Student: The target is a putative pre-16S rRNA nuclease, with this sequence: MKRYIALDIGDVRIGVARSDIMGIIASPLETINRKKVKSVKRIAEICKENDTNLVVVGIPKSLDGEEKRQAEKVREYIEKLKKEIENLEIIEVDERFSTVIADNILKELNKNGAIEKRKVVDKVAASIILQTYLDMKK

The starting nanobody binder is: QVQLQESGGGLVQAGGSLRLSCAASGTTDNIFYMGWYRQAPGKERELVAGITVFRRAEYADSVKSRFTISRDNAKNTVYLQMNSLKPEDTAVYYCAASTFDNTDEYYWGQGTQVTVSS

Modelled complex:
Amino acid sequence: MKRYIALDIGDVRIGVARSDIMGIIASPLETINRKKVKSVKRIAEICKENDTNLVVVGIPKSLDGEEKRQAEKVREYIEKLKKEIENLEIIEVDERFSTVIADNILKELNKNGAIEKRKVVDKVAASIILQTYLDMKK
Amino acid sequence: QVQLQESGGGLVQAGGSLRLSCAASGTTDNIFYMGWYRQAPGKERELVAGITVFRRAEYADSVKSRFTISRDNAKNTVYLQMNSLKPEDTAVYYCAASTFDNTDEYYWGQGTQVTVSS
């Protein structure tokens, strides 16, 4: 059985998540800063390190003008990934609600805390994207 | 840093029940996964049950029908309800937690003894 990698692809940062080998639990893995590293190369490294070519990507399915542009950017990025990663298998998941769900979970954790939770939202959103896919396969 | 405090262990007769609790303190606003491991004398520490901040749970096969894990995100507390206990469940039970920053690195509690007599 193989792990799944999930990506929440943004303009500045990419949230990365990984499944367990049994495909039950999605976990946040890292946040890639596209301004500081060659992100396509880093994702290829992550796939090799996890012995997988299975990549779940969040794509907005309900499109207005802004969401359509974002979806086009994501699909262009996917084409770059396909050139770098041989036999890449892309699985698209509707990501419209992942940030809202992430924010709500982080509010539960920070109910009495002072620490800003914004800095982990990308990883959590990627985990939600992946967990959504894993739950659908059941 | 995260500190974990277990409670609820003890001596129980076979067929009985116990409920373990583990409260996290310290820097708890980024805890992703909480779970229970156990170690019997002469054996390696093994997973019993774990649960993510999304409340998605996993269980060892030996306990799936008898144990239930749950989590209160607001209190950063995880619970293990152990029913139909067997002598084979005798072990020290350790709470474990990981954070969003590094889900492969666990914080550990001191452990609580569960002893199941025949």
């Amino acid at each position: 059985m193989k792990r799944y990698i999930a990506l929440d692809i943004g303009d500045v940062r990419i949230g990365v998540a990984r499944s367990d080998i049994m495909g039950i639990i999605a976990s946040p893995l890292e946040t890639i800063n596209r301004k500081k590293v060659k992100s396509v190369k880093r994702i290829a490294e992550i796939c090799k390190e996890n012995d997988t070519n299975l990549v779940v990507v969040g794509i907005p399915k309900s499109l207005d003008g802004e969401e359509k542009r974002q979806a086009e950017k994501v699909r262009e990025y996917i084409e770059k990934l396909k050139k770098e990663i041989e036999n890449l298998e892309i699985i698209e998941v509707d990501e419209r609600f992942s940030t809202v769900i992430a924010d709500n979970i982080l509010k539960e954790l920070n109910k009495n805390g002072a620490i800003e939770k914004r800095k982990v939202v990308d990883k959590v959103a990627a985990s939600i994207i992946l967990q959504t896919y894993l739950d659908m396969k059941k | 840093q995260v500190q974990l405090q277990e409670s609820g262990g003890g001596l129980v007769q076979a067929g009985g029940s116990l409920r373990l609790s583990c409260a996290a303190s310290g820097t708890t606003d980024n805890i992703f996964y909480m779970g229970w491991y156990r170690q019997a004398p002469g054996k390696e520490r093994e997973l019993v049950a774990g649960i993510t901040v999304f409340r998605r749970a996993e269980y060892a096969d030996s306990v799936k029908s008898r144990f239930t894990i749950s989590r209160d995100n607001a209190k950063n507390t995880v619970y293990l309800q152990m029913n139909s206990l067997k002598p084979e469940d005798t072990a020290v039970y350790y709470c474990a937690a990981s954070t969003f920053d590094n889900t492969d690195e666990y914080y550990w509690g001191q452990g609580t003894q569960v002893t199941v007599s025949s």

Tutor: All structures and outcomes here are computed predictions, with no binding measured.

Student: Could isoleucine in place of the binder's Asp29, with tyrosine in place of Phe100, boost predicted affinity?

Tutor: No, predicted binding falls sharply. In the parent, our starting design, Asp29 only grazes the target, while Phe100 in CDR3 sits against target Pro28, Leu106, Leu109, Val120 and Val124. A hydroxyl may suit that greasy patch poorly, but the mutant has no reliable pose to show it.

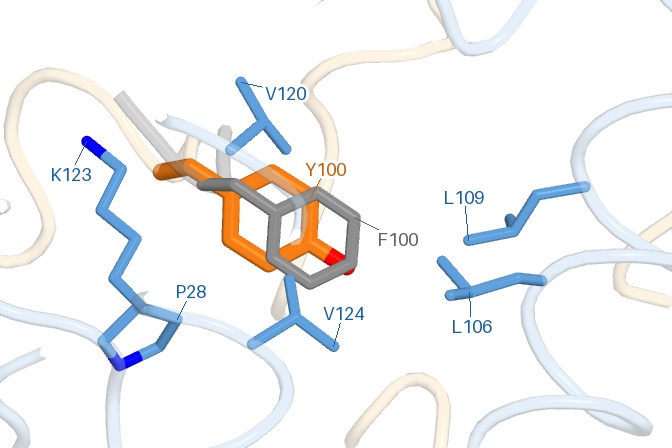
Tyrosine in place of Phe100 near target Pro28, Leu109 and Val124, with the old side chain gray, the new one orange and target residues blue. The close-ups each come from a single predicted structure, whose polar contacts are dashed; the text follows the consensus of the predictions, so the two can differ.

Student: Say whether glutamate in place of Asp101, with tryptophan in place of Thr103, raises modelled binding.

Tutor: It doesn't; the model has it lower. In the parent's CDR3, Asp101 forms a salt bridge with target Lys123, and Thr103 hydrogen-bonds to the backbone of target Pro28. The mutant's placement is uncertain, but bulky tryptophan probably cannot reproduce that close bond.

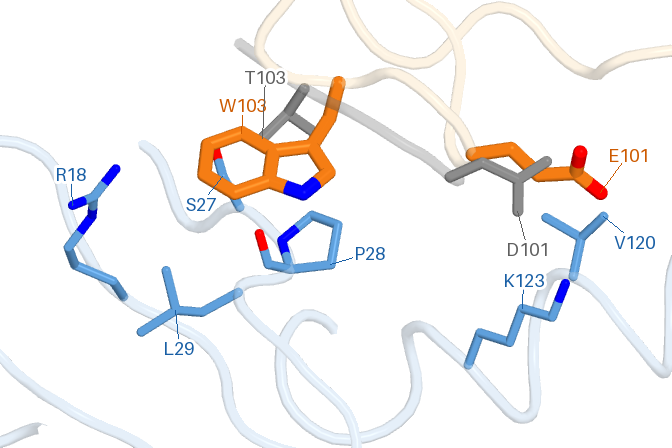
Tryptophan in place of Thr103 and glutamate in place of Asp101, with target Pro28 and Lys123.

Student: With asparagine in place of Phe32 and tryptophan in place of Phe100, is binding tightened or loosened?

Tutor: Greatly loosened, by the look of the prediction, with no dependable pose. Phe32 in CDR1 normally rests on target Ser27 and Pro28. Losing that ring, crowding position 100, or both could be responsible.

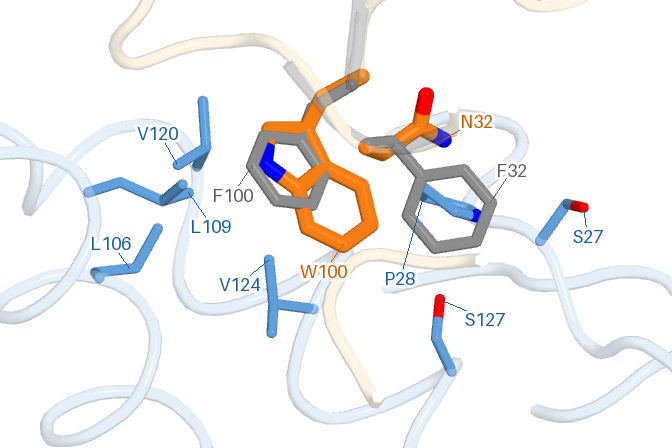
Tryptophan in place of Phe100 and asparagine in place of Phe32, overlaid on the parent's pose by target Ser27, Pro28 and Val124.

Student: Would aspartate in place of Phe54, with tyrosine in place of Phe100, tighten or loosen the grip?

Tutor: Loosen it severely, the model predicts. Phe54 in CDR2 lies against target Ile105, Val124, Ser127 and Ile128, a mostly nonpolar helical surface where burying a charge should be costly. With no clear pose and tyrosine also present, the blame cannot be divided.

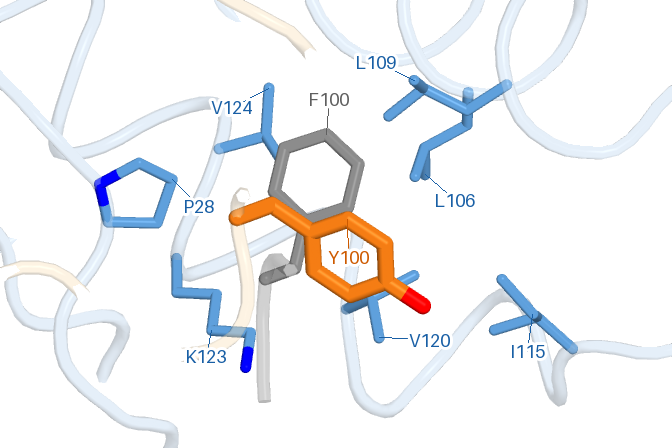
Tyrosine in place of Phe100, with target Leu106, Leu109 and Val124.

Student: Could asparagine in place of Phe54, with histidine in place of Arg55, boost affinity?

Tutor: No, predicted binding is much weaker, and the placement uncertain. The parent's Arg55 forms a salt bridge with target Glu108. Shorter, mostly neutral histidine probably gives that up, while asparagine removes the neighbouring aromatic surface.

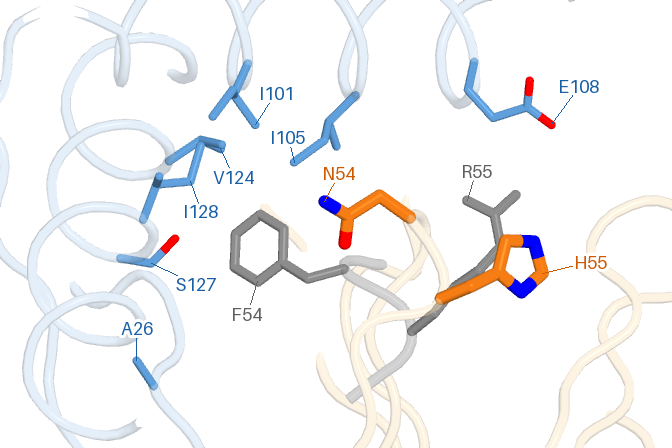
Asparagine in place of Phe54 and histidine in place of Arg55, with target Ile105, Glu108 and Ile128.

Student: Say whether asparagine in place of Asp29, with serine in place of Asn30, raises binding.

Tutor: It doesn't; predicted binding is about flat, so the parent stays. Position 29 goes from brushing target Leu109 to resting on it, and position 30 has no lasting contact either way. These mild polar swaps in CDR1 seem to matter little.

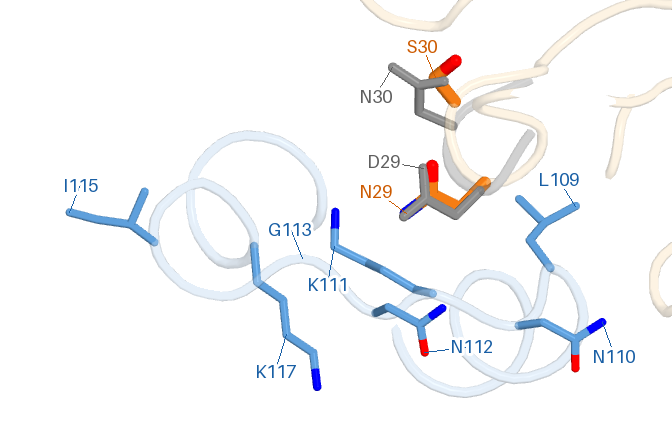
Asparagine in place of Asp29 and serine in place of Asn30, with target Leu109, Asn110 and Ile115.

Student: With asparagine in place of Phe54 and arginine in place of Glu58, is binding tightened or loosened?

Tutor: Loosened, according to the prediction. Glu58 in CDR2 sits near the like charge of target Asp20, so arginine might relieve repulsion. Any benefit may be outweighed by losing Phe54's ring, though no trustworthy pose confirms this.

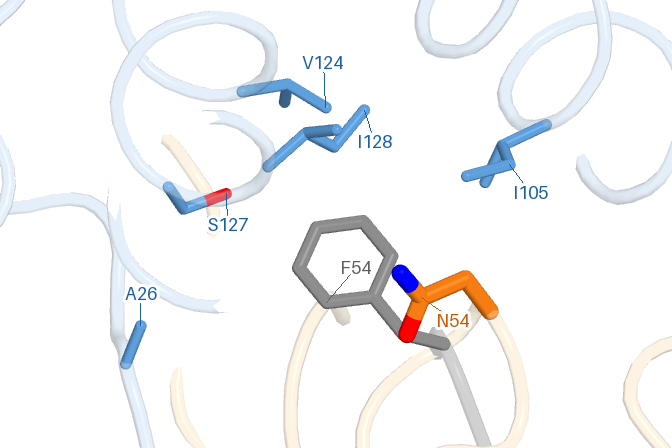
Asparagine in place of Phe54, with target Ile105, Val124 and Ile128.

Student: Would isoleucine in place of Val53, with leucine in place of Glu58, tighten or loosen the grip?

Tutor: Tighten it greatly, in the model, and this mutant becomes the parent. Leu58 removes the like charge beside target Asp20 and settles against Asp20, Ile24 and Ile25. Ile53 keeps target Leu109 but loses Ile105. Elsewhere, binder Asp29 gains a hydrogen bond to the backbone of target Asn112, Phe100 reaches target Ile115, and Phe54 sheds some packing. Trading repulsion for nonpolar contact plausibly explains the gain, although neither substitution appears alone.

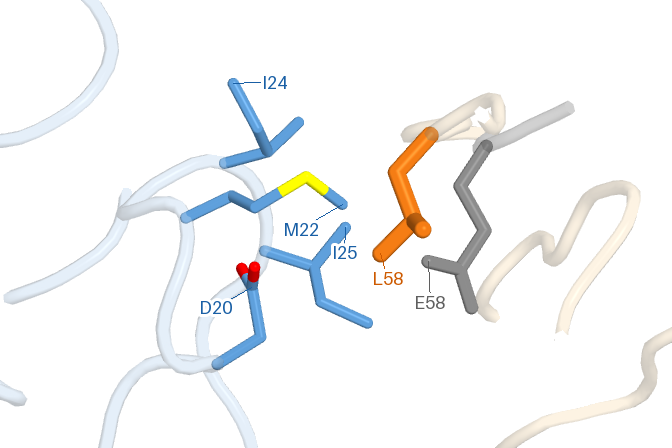
Leucine in place of Glu58, with target Asp20, Ile24 and Ile25.

Student: Could arginine in place of Ile53, with aspartate in place of Thr103, boost this new parent's affinity?

Tutor: No, binding is expected to drop steeply, and no firm pose emerges. Arginine puts a charge where Ile53 meets target Leu109. Aspartate lacks the hydroxyl that Thr103 presumably uses to bond to the backbone of target Pro28.

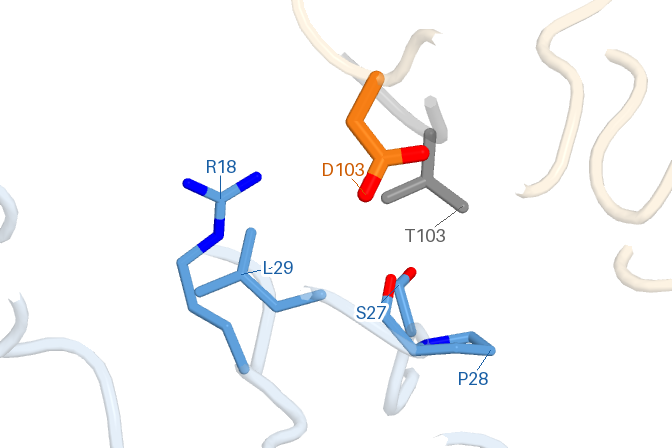
Aspartate in place of Thr103, overlaid on the parent's pose by target Arg18, Ser27 and Pro28.

Student: Say whether valine in place of Tyr59, with alanine in place of Thr103, raises binding.

Tutor: It doesn't; it lowers predicted binding greatly and leaves the pose unresolved. Tyr59 in CDR2 only skims target Met22, so I suspect the loss of Thr103's hydrogen bond, though the tyrosine might also support the binder's own structure.

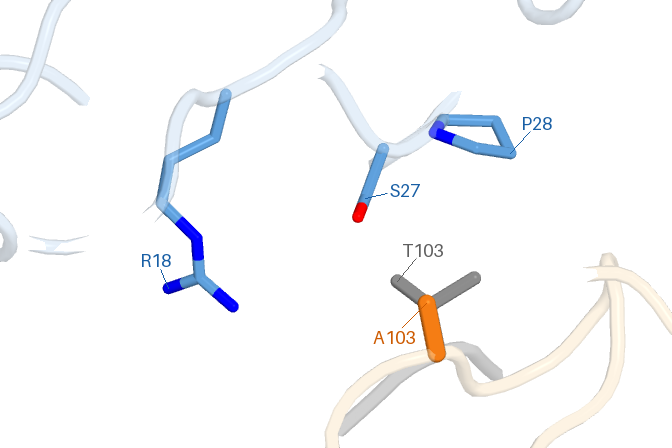
Alanine in place of Thr103, with target Arg18, Ser27 and Pro28.

Student: With aspartate in place of Thr52 and glycine in place of Arg56, is binding tightened or loosened?

Tutor: Much loosened, judging by the model, which cannot place it reliably. In the parent's CDR2, Thr52 touches target Ile25, while Arg56 lies along target Gln131 and pairs with Asp135. Deleting that positive side chain and adding a negative one nearby probably suits this region badly.

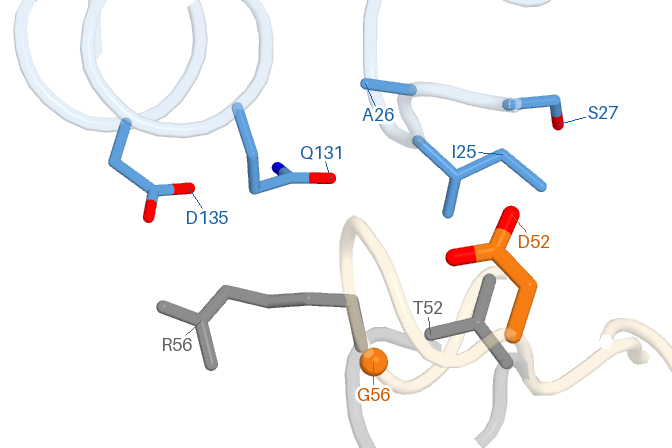
Glycine in place of Arg56 and aspartate in place of Thr52, overlaid on the parent's pose by target Ile25, Gln131 and Asp135.

Student: Would valine in place of Leu58, with isoleucine in place of Phe100, tighten or loosen the grip?

Tutor: Loosen it, the prediction says. Val58 keeps target Ile24 and Ile25 but no longer reaches Asp20. Ile100 trades target Leu109 and Ile115 for Val120, and binder Asp29 loses its bond to the backbone of target Asn112. New packing by the binder's Ile53 and Phe54 apparently fails to compensate.

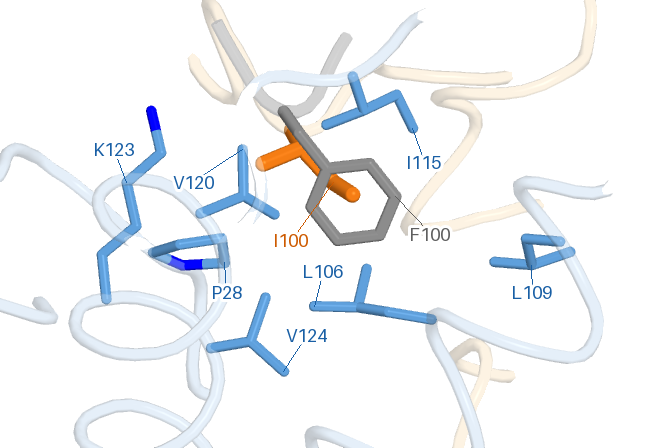
Isoleucine in place of Phe100, with target Leu109, Ile115, Val120 and Val124.

Student: Could valine in place of Ile53, with tryptophan in place of Phe100, boost affinity?

Tutor: No, computed binding is far weaker, with no convincing pose. Valine merely restores the starting residue, so suspicion falls on tryptophan, which may be too large for Phe100's place among target Leu109, Ile115 and Val124.

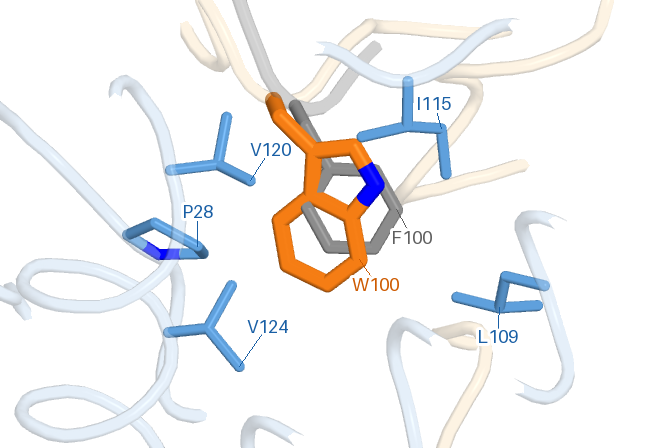
Tryptophan in place of Phe100, with target Leu109, Ile115 and Val124.

Student: Say whether glutamine in place of Phe54, with tyrosine in place of Asp101, raises binding.

Tutor: It doesn't; modelled binding falls heavily, and the placement is unclear. In this parent, Phe54 contacts target Ile105, and Asp101 only brushes target Lys123. Every mutant with a polar replacement for Phe54 so far fares worse, suggesting the ring matters, though each carries a second substitution.

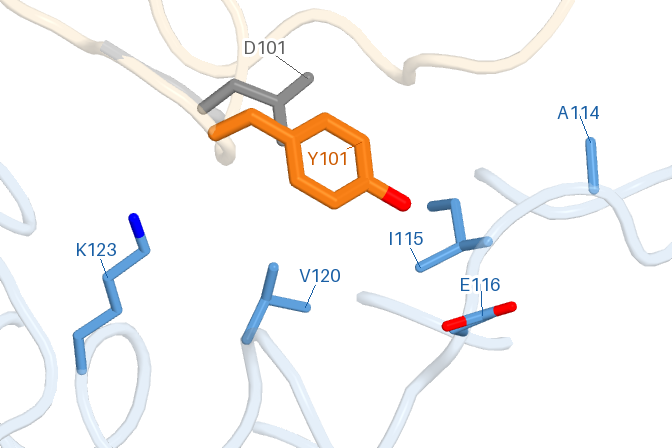
Tyrosine in place of Asp101, with target Glu116, Val120 and Lys123.

Student: With glutamate in place of Asp29 and serine in place of Tyr33, is binding tightened or loosened?

Tutor: Strongly loosened, going by the prediction, with no settled pose. Longer glutamate could disturb Asp29's hydrogen bonds to target Asn112. Tyr33 has no persistent target contact here, so contacts cannot explain any part it plays.

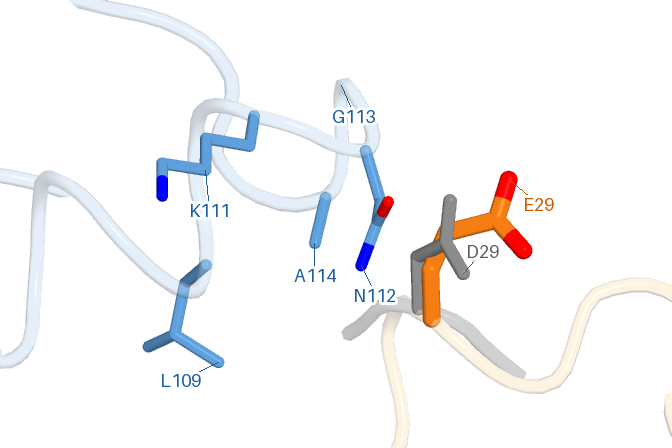
Glutamate in place of Asp29, with target Asn112 and Ala114.

Student: Would asparagine in place of Thr52, with alanine in place of Phe100, tighten or loosen the grip?

Tutor: Tighten it, the model predicts, making this the new parent. Where Thr52 simply leans on target Ile25, the neutral amide of Asn52 hydrogen-bonds to target Gln131 and the backbone of Ala26. Ala100 gives up the ring's packing but keeps its backbone hydrogen bond to target Lys123. Binder Phe32 and Phe54 gain target Ser127, and Ile53 gains target Ile105. So the ring at 100 is dispensable in this pairing, perhaps because the new contacts repay its loss.

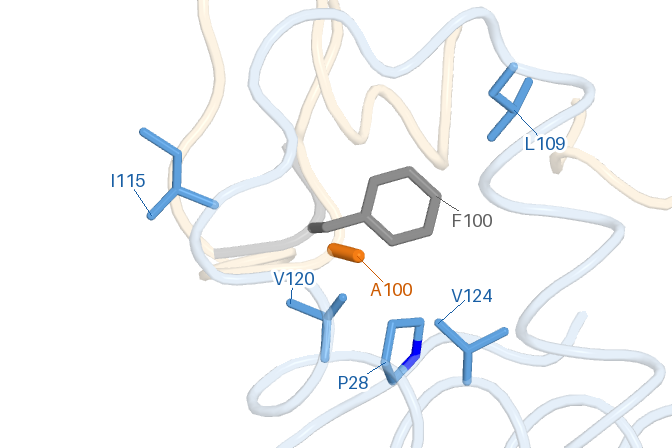
Alanine in place of Phe100, with target Leu109, Ile115 and Val124.

Student: Could tyrosine in place of Arg56, with glutamate in place of Asp104, boost affinity?

Tutor: No, it is predicted to reduce binding greatly. Glu104 in CDR3 preserves the salt bridge to target Arg18 and adds contact with target Leu29. Tyr56 still touches target Gln131 and Asp135 but cannot form arginine's salt bridge to Asp135, the likeliest cause of the loss.

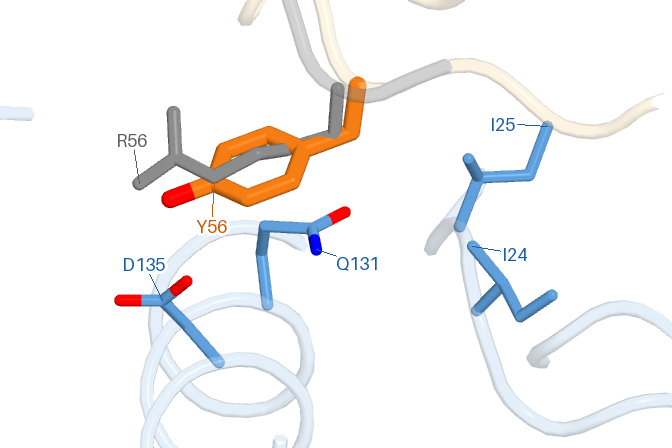
Tyrosine in place of Arg56, with target Gln131 and Asp135.

Student: Say whether isoleucine in place of Asn30, with serine in place of Thr103, raises binding.

Tutor: It does, in the prediction, and both are kept. Asn30 hardly reaches target Val120, whereas nonpolar Ile30 nestles against Val120 and Lys123. Ser103 loses contact with target Ser27 but retains a hydroxyl and the bond to Pro28's backbone. Binder Asp29 gains a salt bridge to target Lys123, while binder Asp101 loses a backbone hydrogen bond to it. The new CDR1 contacts may supply the gain.

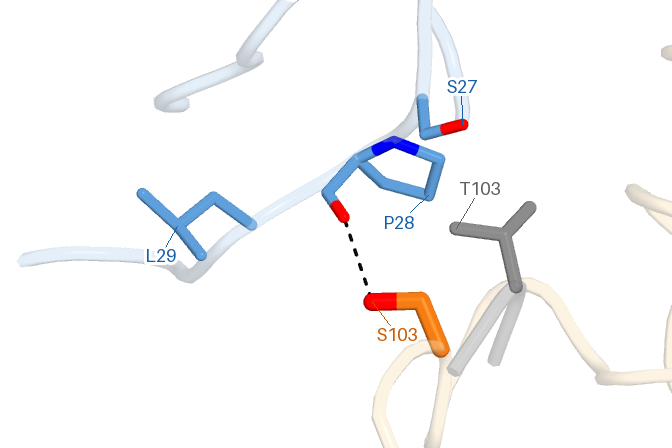
Serine in place of Thr103, with target Ser27, Pro28 and Leu29.

Student: Which design comes out best overall?

Tutor: That last mutant, predicted to bind far better than the start: QVQLQESGGGLVQAGGSLRLSCAASGTTDIIFYMGWYRQAPGKERELVAGINIFRRALYADSVKSRFTISRDNAKNTVYLQMNSLKPEDTAVYYCAASTADNSDEYYWGQGTQVTVSS

It carries Ile30, Asn52, Ile53, Leu58, Ala100 and Ser103.

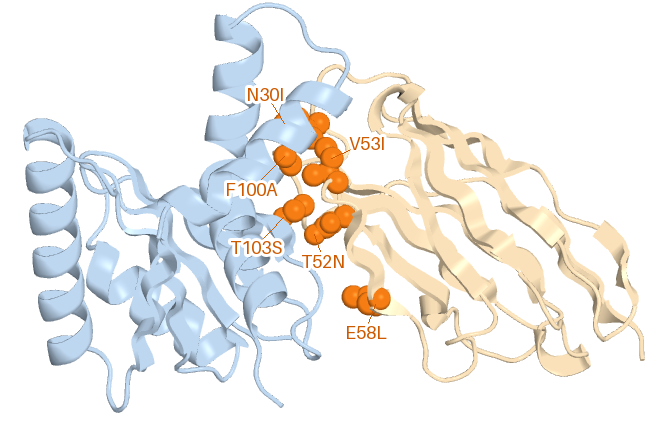
The whole final complex, with the target pale blue, the binder pale orange and side chains that differ from the start as orange spheres.

Student: What does this target want from a binder?

Tutor: The predictions favor nonpolar side chains across the binder's contact face: Phe54 and Ile53 by target Ile105, Phe32 across target Pro28 and Val124, Ile30 on target Val120, and Leu58 on target Ile24 and Ile25.

They also favor an amide at binder position 52 for target Ala26 and Gln131, and a small hydroxyl side chain at 103 for the target's Pro28 backbone. Matching charges complete the interface: binder Arg56 with target Asp135, Arg55 with target Glu108, and Asp29 and Asp101 with target Lys123.

On the binder, they argue against polar replacements for Phe54, tyrosine or tryptophan at 100, acidic residues at 52 or 58, and losing Arg56 or the hydroxyl at 103. Because the substitutions all come in pairs, each single-position preference remains an inference.